The surface this binder covers, on a DUF2693 domain-containing protein from Bacteroides, is a stretch of beta strands flanked by helical aromatic residues and short loops. It offers exposed rings to pack against, with several positive charges among them. The binder is a 72-residue minibinder. All structures here, and all gains and losses in binding, are computational estimates rather than measurements.

Target sequence: MKKTMKNDSCLTVSRRAAIIRQDAEENYGTLLTLGESMRRAYQVEELIDQMRWDNADFCLQRTDGTCLSITGTLTEYEHYFGRPYYENPSNRFLPYYDVHCRKWLTCRVAGIVFGSSVKKN

Starting binder: MKPKQRALIVVEVKNAVEVTYYPKDAPPVIVRLVREDGKIKMEIIRADGFTVELNPNEDGHAVLVIEQKEEN

Predicted complex (target, then binder):
């Protein structure tokens, strides 16, 4: 149990990083290094973990170049859909409940922007 | 006072796709999604006893939220 969970977490991050690296090139024209894709993968997993218990704020770059500020959550997912949110690291998309729009929406995992790199001023 | 059946389905639509949801003890819910001018349009083929909400994205992906209607 402990060993399996730890190994699954490492494999999950690596798989997510591979998806992010591929999708960033295909849909945003961005060439990520392995290290950059791994860092984003860890940040995505932290975001999902935060959304399981609370609202989370993140920025989303769309393929048309626009950037959106999102407040999203997964706290009500299990109650609403009758099963826990089941994370698949091979998914290119992350569903979330948008708190301001009051709707279930989705985004590309590779389109999530973390940190102040979006604001260089 | 039975729990409603609900489903969340993430879809990517390049041209057209047909999506089928198989609820418990009910006929399948079938919708057709077509990408037109950067928007996703939905045609409900069959949704007996269910509502279907489409939350489209301009990038050709969307969320279908399927919810069983209240029955009395």
């Amino acid at each position: 149990m402990k060993k399996t969970m730890k190994n699954d977490s490492c494999l999950t991050v690596s798989r997510r990083a591979a998806i992010i690296r591929q999708d960033a090139e295909e849909n945003y024209g961005t060439l990520l290094t392995l290290g950059e894709s791994m860092r984003r993968a860890y940040q995505v997993e932290e975001l999902i973990d935060q959304m399981r218990w609370d609202n989370a704020d993140f920025c989303l770059q769309r393929t048309d170049g626009t950037c959106l500020s999102i407040t999203g959550t997964l706290t009500e997912y299990e109650h609403y859909f009758g099963r826990p949110y089941y994370e698949n690291p091979s998914n290119r998309f992350l569903p979330y409940y948008d708190v301001h729009c009051r709707k279930w929406l989705t985004c590309r995992v590779a389109g999530i922007v973390f940190g102040s790199s979006v604001k260089k001023n | 006072m039975k729990p409603k059946q609900r489903a969340l389905i993430v879809v990517e639509v390049k041209n057209a796709v047909e999506v089928t949801y198989y609820p418990k003890d009910a006929p399948p819910v079938i919708v057709r999604l077509v990408r037109e001018d950067g928007k996703i349009k939905m045609e409900i083929i069959r949704a007996d006893g269910f509502t279907v909400e489409l939350n489209p994205n301009e990038d050709g992906h969307a969320v279908l939220v399927i919810e069983q209607k209240e029955e009395n």

The binder's first strand lies along the target's aromatic residues: Arg6 rests on Tyr80 and Phe81, Leu8 on Phe81, Pro95 and Trp104, and Val10 and Glu12 on Phe93. From its sixth strand, Val63 and Val65 cover the target's Trp104. Residues numbered above 72 always belong to the target. Each variant is built on, and compared with, the best design so far, called the baseline.

When glutamate in place of Asn55 and glycine in place of His61 are modeled, the complex is greatly stabilized. Glu55 keeps the packing against the target's Lys103 and Leu105, and trades a hydrogen bond to the Trp104 backbone for a salt bridge with Lys103. Gly61 gives up most of the histidine's contact with Phe93, Thr106 and Cys107.

Elsewhere, the binder's Leu8 reaches Tyr77 and its Glu58 pairs with the target's Arg62, although its Val10 leaves Thr106 and its Lys14 approaches the similarly charged Arg92. New charge pairs and room to settle may explain the gain, but neither mutation can be credited alone. Both enter the baseline.

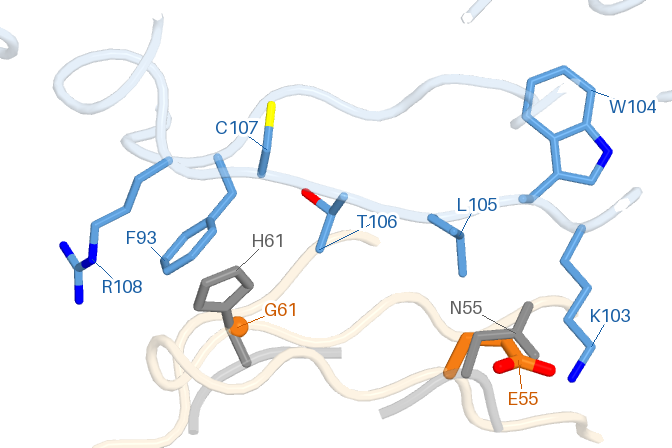
Glutamate in place of Asn55 and glycine in place of His61 near the target's Phe93, Lys103 and Thr106, with old side chains gray, new ones orange and target residues blue. Only one of the repeated predictions is pictured each time, with dashes for its possible hydrogen bonds; the text counts only contacts that most of the models share.

Introducing methionine in place of Arg6 and glutamine in place of Ala7 sharply lowers predicted affinity. Arg6 lies against the target's Tyr80 and Phe81 and hydrogen-bonds to the Tyr80 backbone, while Ala7 only grazes Phe81. Methionine cannot donate that bond, a plausible cost, though the variant has no reliable bound structure to inspect. Neither mutation is kept.

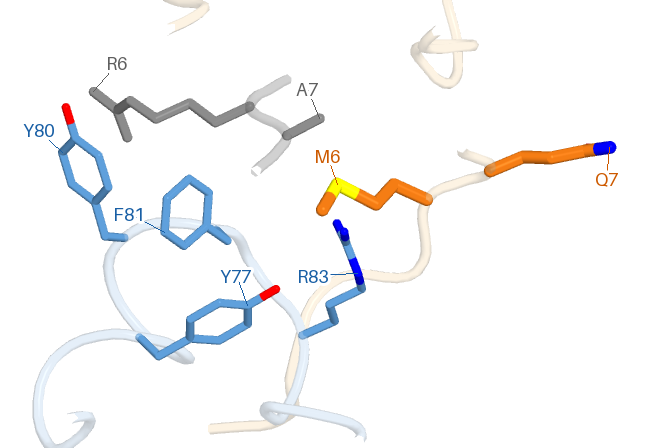
Methionine in place of Arg6 and glutamine in place of Ala7, overlaid on the baseline pose near the target's Tyr80 and Phe81.

For lysine in place of both Ala7 and Glu67, the computed change in binding is a large decrease. Both original residues make only glancing contact. Lys67 gains a hydrogen bond to the target's Tyr80, but Lys7 sits near the positive Arg83, and the binder's Asp59 loses its packing on the target's Arg62 and its bond to the target's Thr63 backbone. Repulsion and a loosened loop may outweigh the gains, which include new contacts with Thr106. The baseline stands.

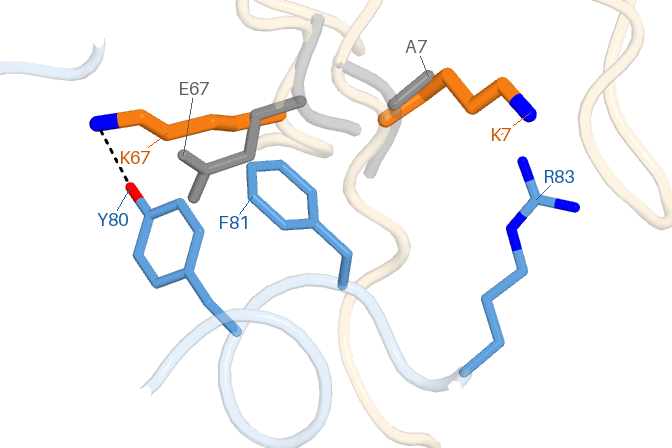
Lysines in place of Ala7 and Glu67, with the target's Tyr80, Phe81 and Arg83.

Modeling glutamate in place of Asn57 and aspartate in place of Glu67 strongly destabilizes the complex. In the baseline, Asn57 hydrogen-bonds to the target's Thr106 backbone, and Glu67 just brushes Tyr80. The variant cannot be placed with confidence and is dropped. Glutamate is longer than asparagine and lacks its donor group, so it may fail to keep the bond.

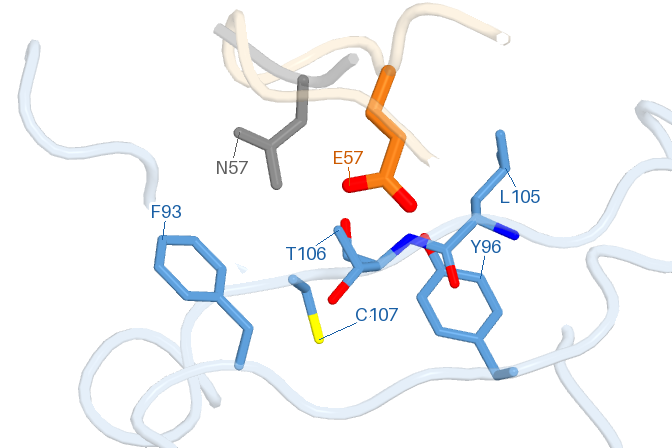
Glutamate in place of Asn57, overlaid on the baseline pose near the target's Leu105, Thr106 and Cys107.

Putting lysine in place of Val11 and tyrosine in place of Asn57 greatly reduces expected affinity. Val11 hardly meets the target's Phe93, so the clearer suspect is a bulky ring replacing the small amide that bonds to Thr106. Lysine could also disturb the binder's own strand, and no dependable pose settles the matter. Both mutations are discarded.

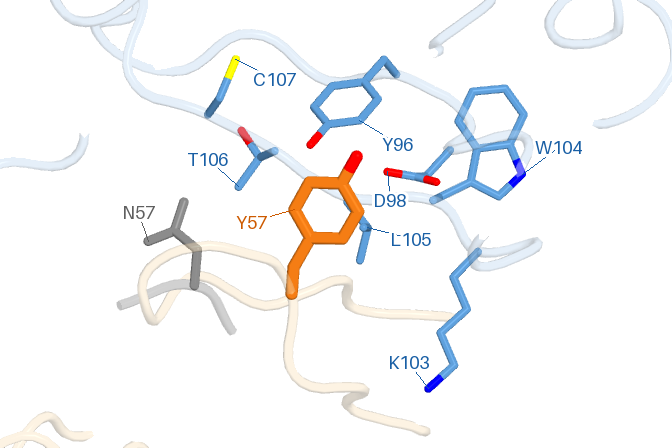
Tyrosine in place of Asn57, overlaid on the baseline pose near the target's Trp104, Leu105 and Thr106.

The predicted effect of threonine in place of Val10 and aspartate in place of Gly60 is a large loss of binding. Thr10 retains valine's contact with the target's Pro95 and bonds to Asn91, but no longer packs against Phe93. Asp60 adds a salt bridge to Arg108 where glycine only skimmed Phe93. Polar groups must shed water to pair, so these additions may not repay the lost hydrophobic contact. The baseline is unchanged.

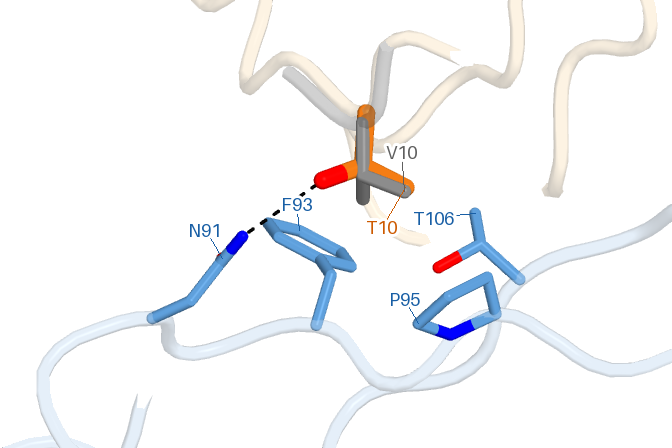
Threonine in place of Val10, with the target's Asn91, Phe93 and Pro95.

When glutamine in place of Glu55 and tyrosine in place of Asn57 are modeled, the complex is much less stable. Neutral glutamine cannot make the salt bridge to the target's Lys103, and tyrosine again replaces the amide that bonds to Thr106. Either could matter, but the variant's placement is uncertain, and it is set aside.

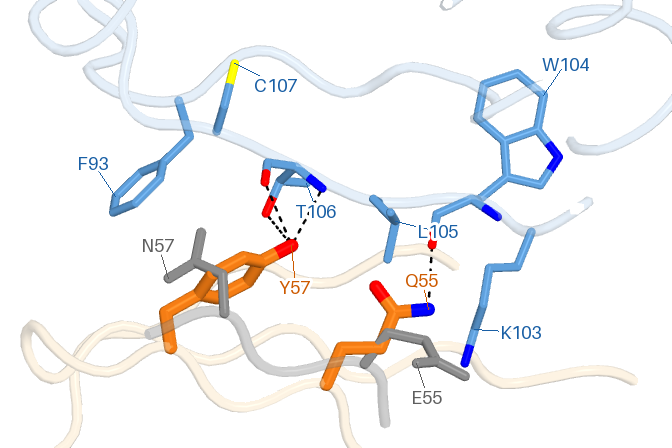
Glutamine in place of Glu55 and tyrosine in place of Asn57, with the target's Lys103, Leu105 and Thr106.

Introducing proline in place of Val10 and leucine in place of Glu67 causes a steep fall in predicted affinity. Val10 sits against the target's Phe93 and Pro95, whereas Glu67 has little contact to lose. Proline lacks a backbone amide hydrogen and tends to disrupt strands, which may be why no convincing pose emerges. Neither mutation goes forward.

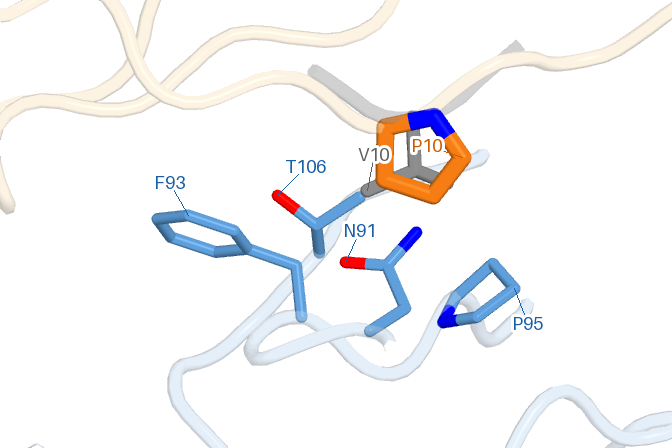
Proline in place of Val10, with the target's Asn91, Phe93 and Pro95.

For aspartate in place of Glu12 and phenylalanine in place of Gly60, computed binding drops sharply. Glu12 both lies against the target's Phe93 and pairs with Arg108, and the shorter aspartate may not manage both. A ring replacing glycine could also crowd Phe93. Without a trustworthy pose these remain guesses, and the baseline holds.

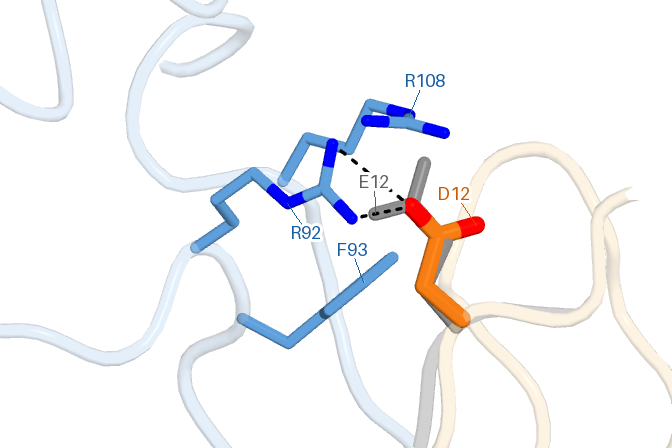
Aspartate in place of Glu12, with the target's Arg92, Phe93 and Arg108.

With threonine in place of Val10 and phenylalanine in place of Asp59, the modeled complex is severely destabilized. Asp59, in a binder loop, packs against the target's Arg62 and Thr63, hydrogen-bonds to that threonine's side chain and backbone, and bonds to Arg108 through its own backbone. Phenylalanine's side chain offers no such bonds, and threonine makes the contact with Phe93 more polar. Both may contribute, though no clear binding mode is found. The variant is dropped.

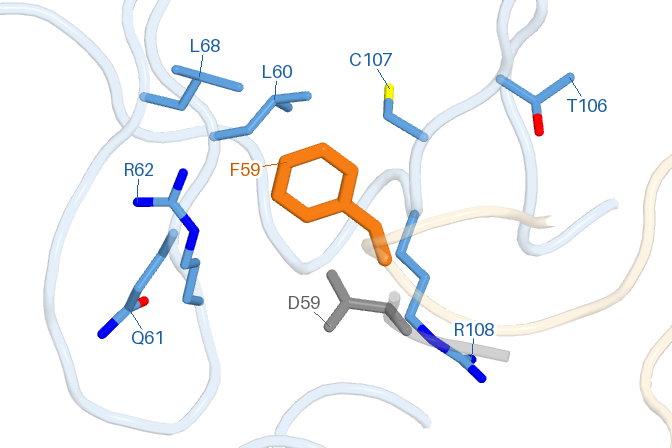
Phenylalanine in place of Asp59, with the target's Arg62, Thr106 and Arg108.

Placing glutamate at Asp59 and tryptophan at Gly61 greatly lowers expected affinity. Glutamate keeps the charge, but its extra length may misalign the bonds to the target's Thr63. Tryptophan adds bulk where glycine lightly touches Phe93 and Thr106. The bound arrangement is unresolved, and neither mutation is retained.

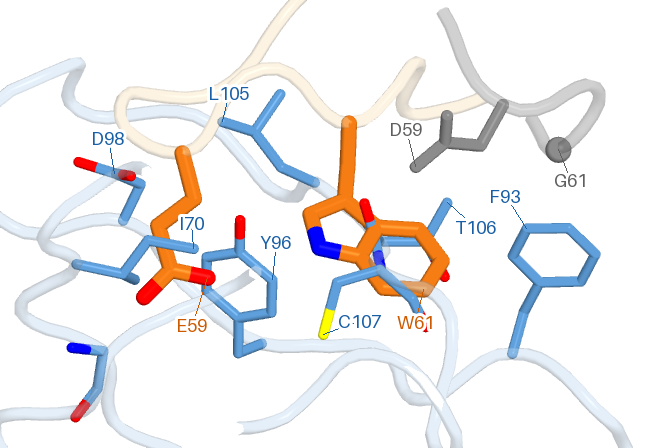
Glutamate in place of Asp59 and tryptophan in place of Gly61, overlaid on the baseline pose near the target's Phe93 and Thr106.

The computed result of aspartate in place of Glu58 and tryptophan in place of Gly60 is much weaker binding. Asp58 preserves the salt bridge with the target's Arg62 and packs against it, while Trp60 contacts Arg92, Phe93 and Arg108. The binder's Asn57 gains packing on Thr106, and its Asp59 loses packing on the target's Arg62. These mostly richer contacts do not explain the result, though replacing glycine might strain the backbone. The baseline stays.

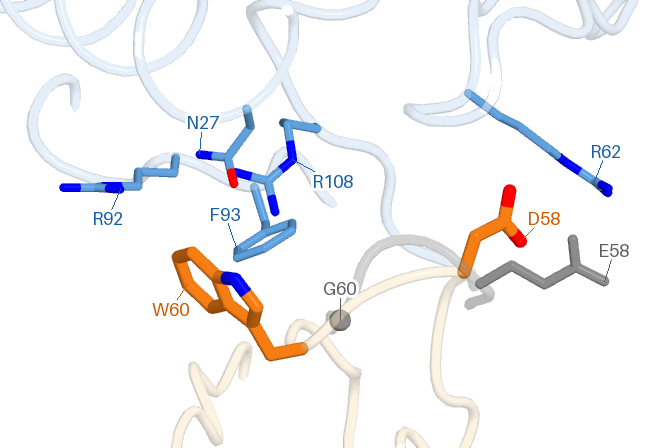
Aspartate in place of Glu58 and tryptophan in place of Gly60, with the target's Arg62, Arg92, Phe93 and Arg108.

When glycine in place of Ala7 and glutamate in place of Gln68 are modeled, the complex is stabilized. Binder position 7 still only grazes the target's Phe81, position 68 has no lasting target contact before or after, and the binder's Val65 loses its packing on Phe81. The contacts offer no explanation for the gain. Both mutations join the baseline.

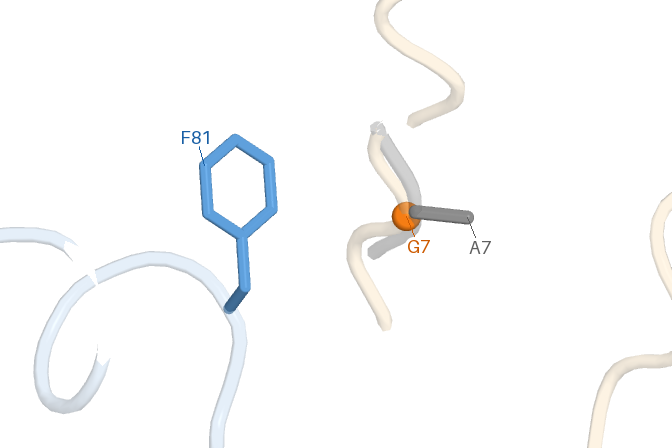
Glycine in place of Ala7, with the target's Phe81.

Introducing tyrosine in place of Arg6 and arginine in place of Gly60 strongly decreases predicted affinity. Tyrosine may not reproduce arginine's bond to the target's Tyr80 backbone, and Arg60 would bring bulk and positive charge toward Arg92 and Arg108. No reliable pose confirms either idea, and the variant is discarded.

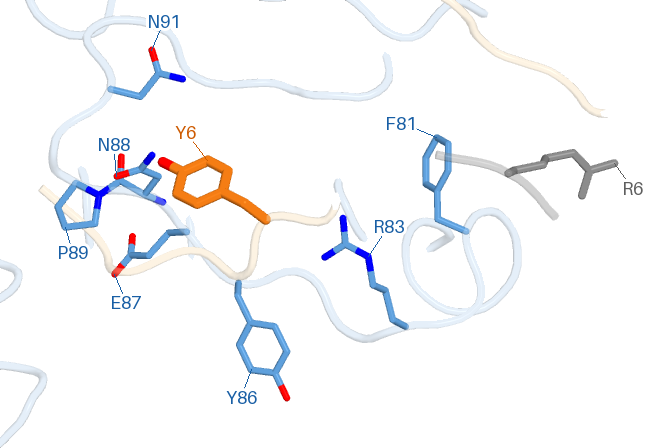
Tyrosine in place of Arg6, overlaid on the baseline pose near the target's Phe81 and Arg83.

For asparagine in place of Glu55 and histidine in place of Gly61, the predicted change in binding is a large decrease. Restoring these starting residues removes the charge that pairs with the target's Lys103 and returns a ring to the position beside Phe93 and Thr106. The pose is uncertain, but the result supports the value of Glu55 and Gly61 as a pair, and both remain.

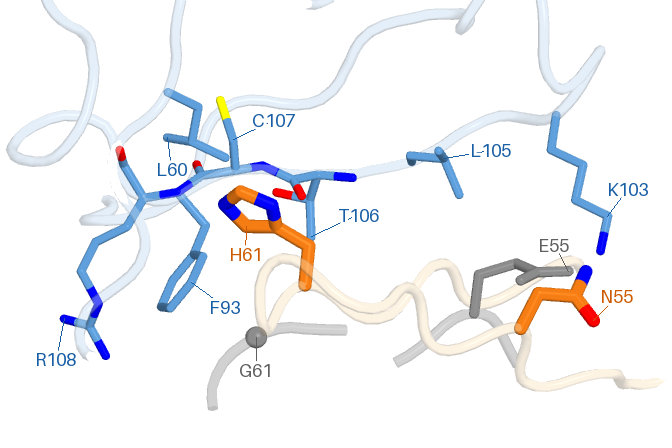
Asparagine in place of Glu55 and histidine in place of Gly61, overlaid on the baseline pose near the target's Phe93, Lys103 and Thr106.

Modeling aspartate in place of Glu55 and phenylalanine in place of Asp59 greatly destabilizes the complex. The shorter acid may reach the target's Lys103 less easily, and phenylalanine again removes the carboxylate that bonds to the target's Thr63. The variant has no well-defined placement and is not kept.

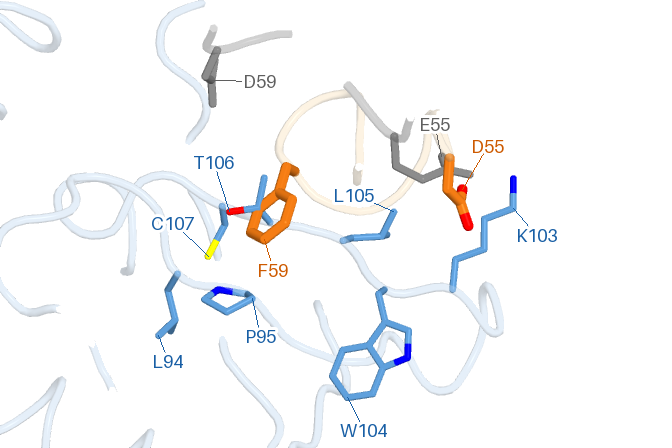
Aspartate in place of Glu55 and phenylalanine in place of Asp59, overlaid on the baseline pose near the target's Lys103, Leu105 and Thr106.

Putting valine in place of Arg6 and histidine in place of Asp59 sharply reduces expected affinity. Valine lacks arginine's reach across the target's Tyr80 and Phe81, and histidine probably fits the target's Thr63 less well than aspartate. With no credible pose, the two effects remain conjecture. The baseline is retained.

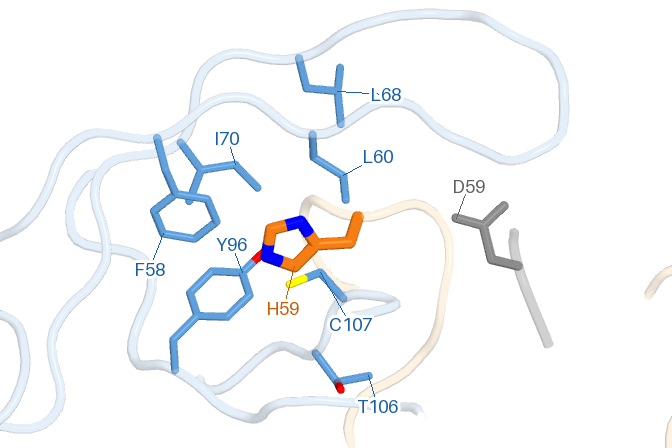
Histidine in place of Asp59, overlaid on the baseline pose near the target's Tyr96, Thr106 and Cys107.

The best design overall carries Gly7, Glu55, Gly61 and Glu68. It is predicted to bind far better than the starting binder, with a confidently modeled interface.

Final binder: MKPKQRGLIVVEVKNAVEVTYYPKDAPPVIVRLVREDGKIKMEIIRADGFTVELEPNEDGGAVLVIEEKEEN

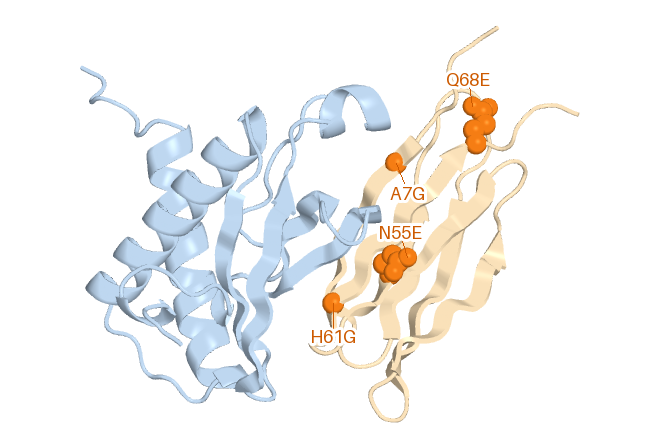
The final complex, with the target pale blue, the binder pale orange and side chains that differ from the start as orange spheres.

The predictions favor a binder that covers the target's aromatic surface with aliphatic side chains: Leu8 against Tyr77, Phe81, Pro95 and Trp104, Val10 against Phe93 and Pro95, and Val63 and Val65 against Trp104. Of these four, only Val10 is ever mutated, so the case for the others rests on their contacts.

Around that core, they favor polar side chains of matching length and charge. The binder's Glu12, Glu55 and Glu58 pair with the target's Arg108, Lys103 and Arg62, respectively, while its Arg6, Asn57 and Asp59 bond to the target's backbone at Tyr80, Thr106 and Thr63. Glycine is preferred at binder positions 60 and 61.

The computed results argue against bulky replacements at binder positions 57 and 59 through 61, threonine or proline at 10, and new positive charges near the target's arginines. Because the mutations come in pairs, each single-position preference is an inference, and extra contacts alone do not ensure better predicted binding.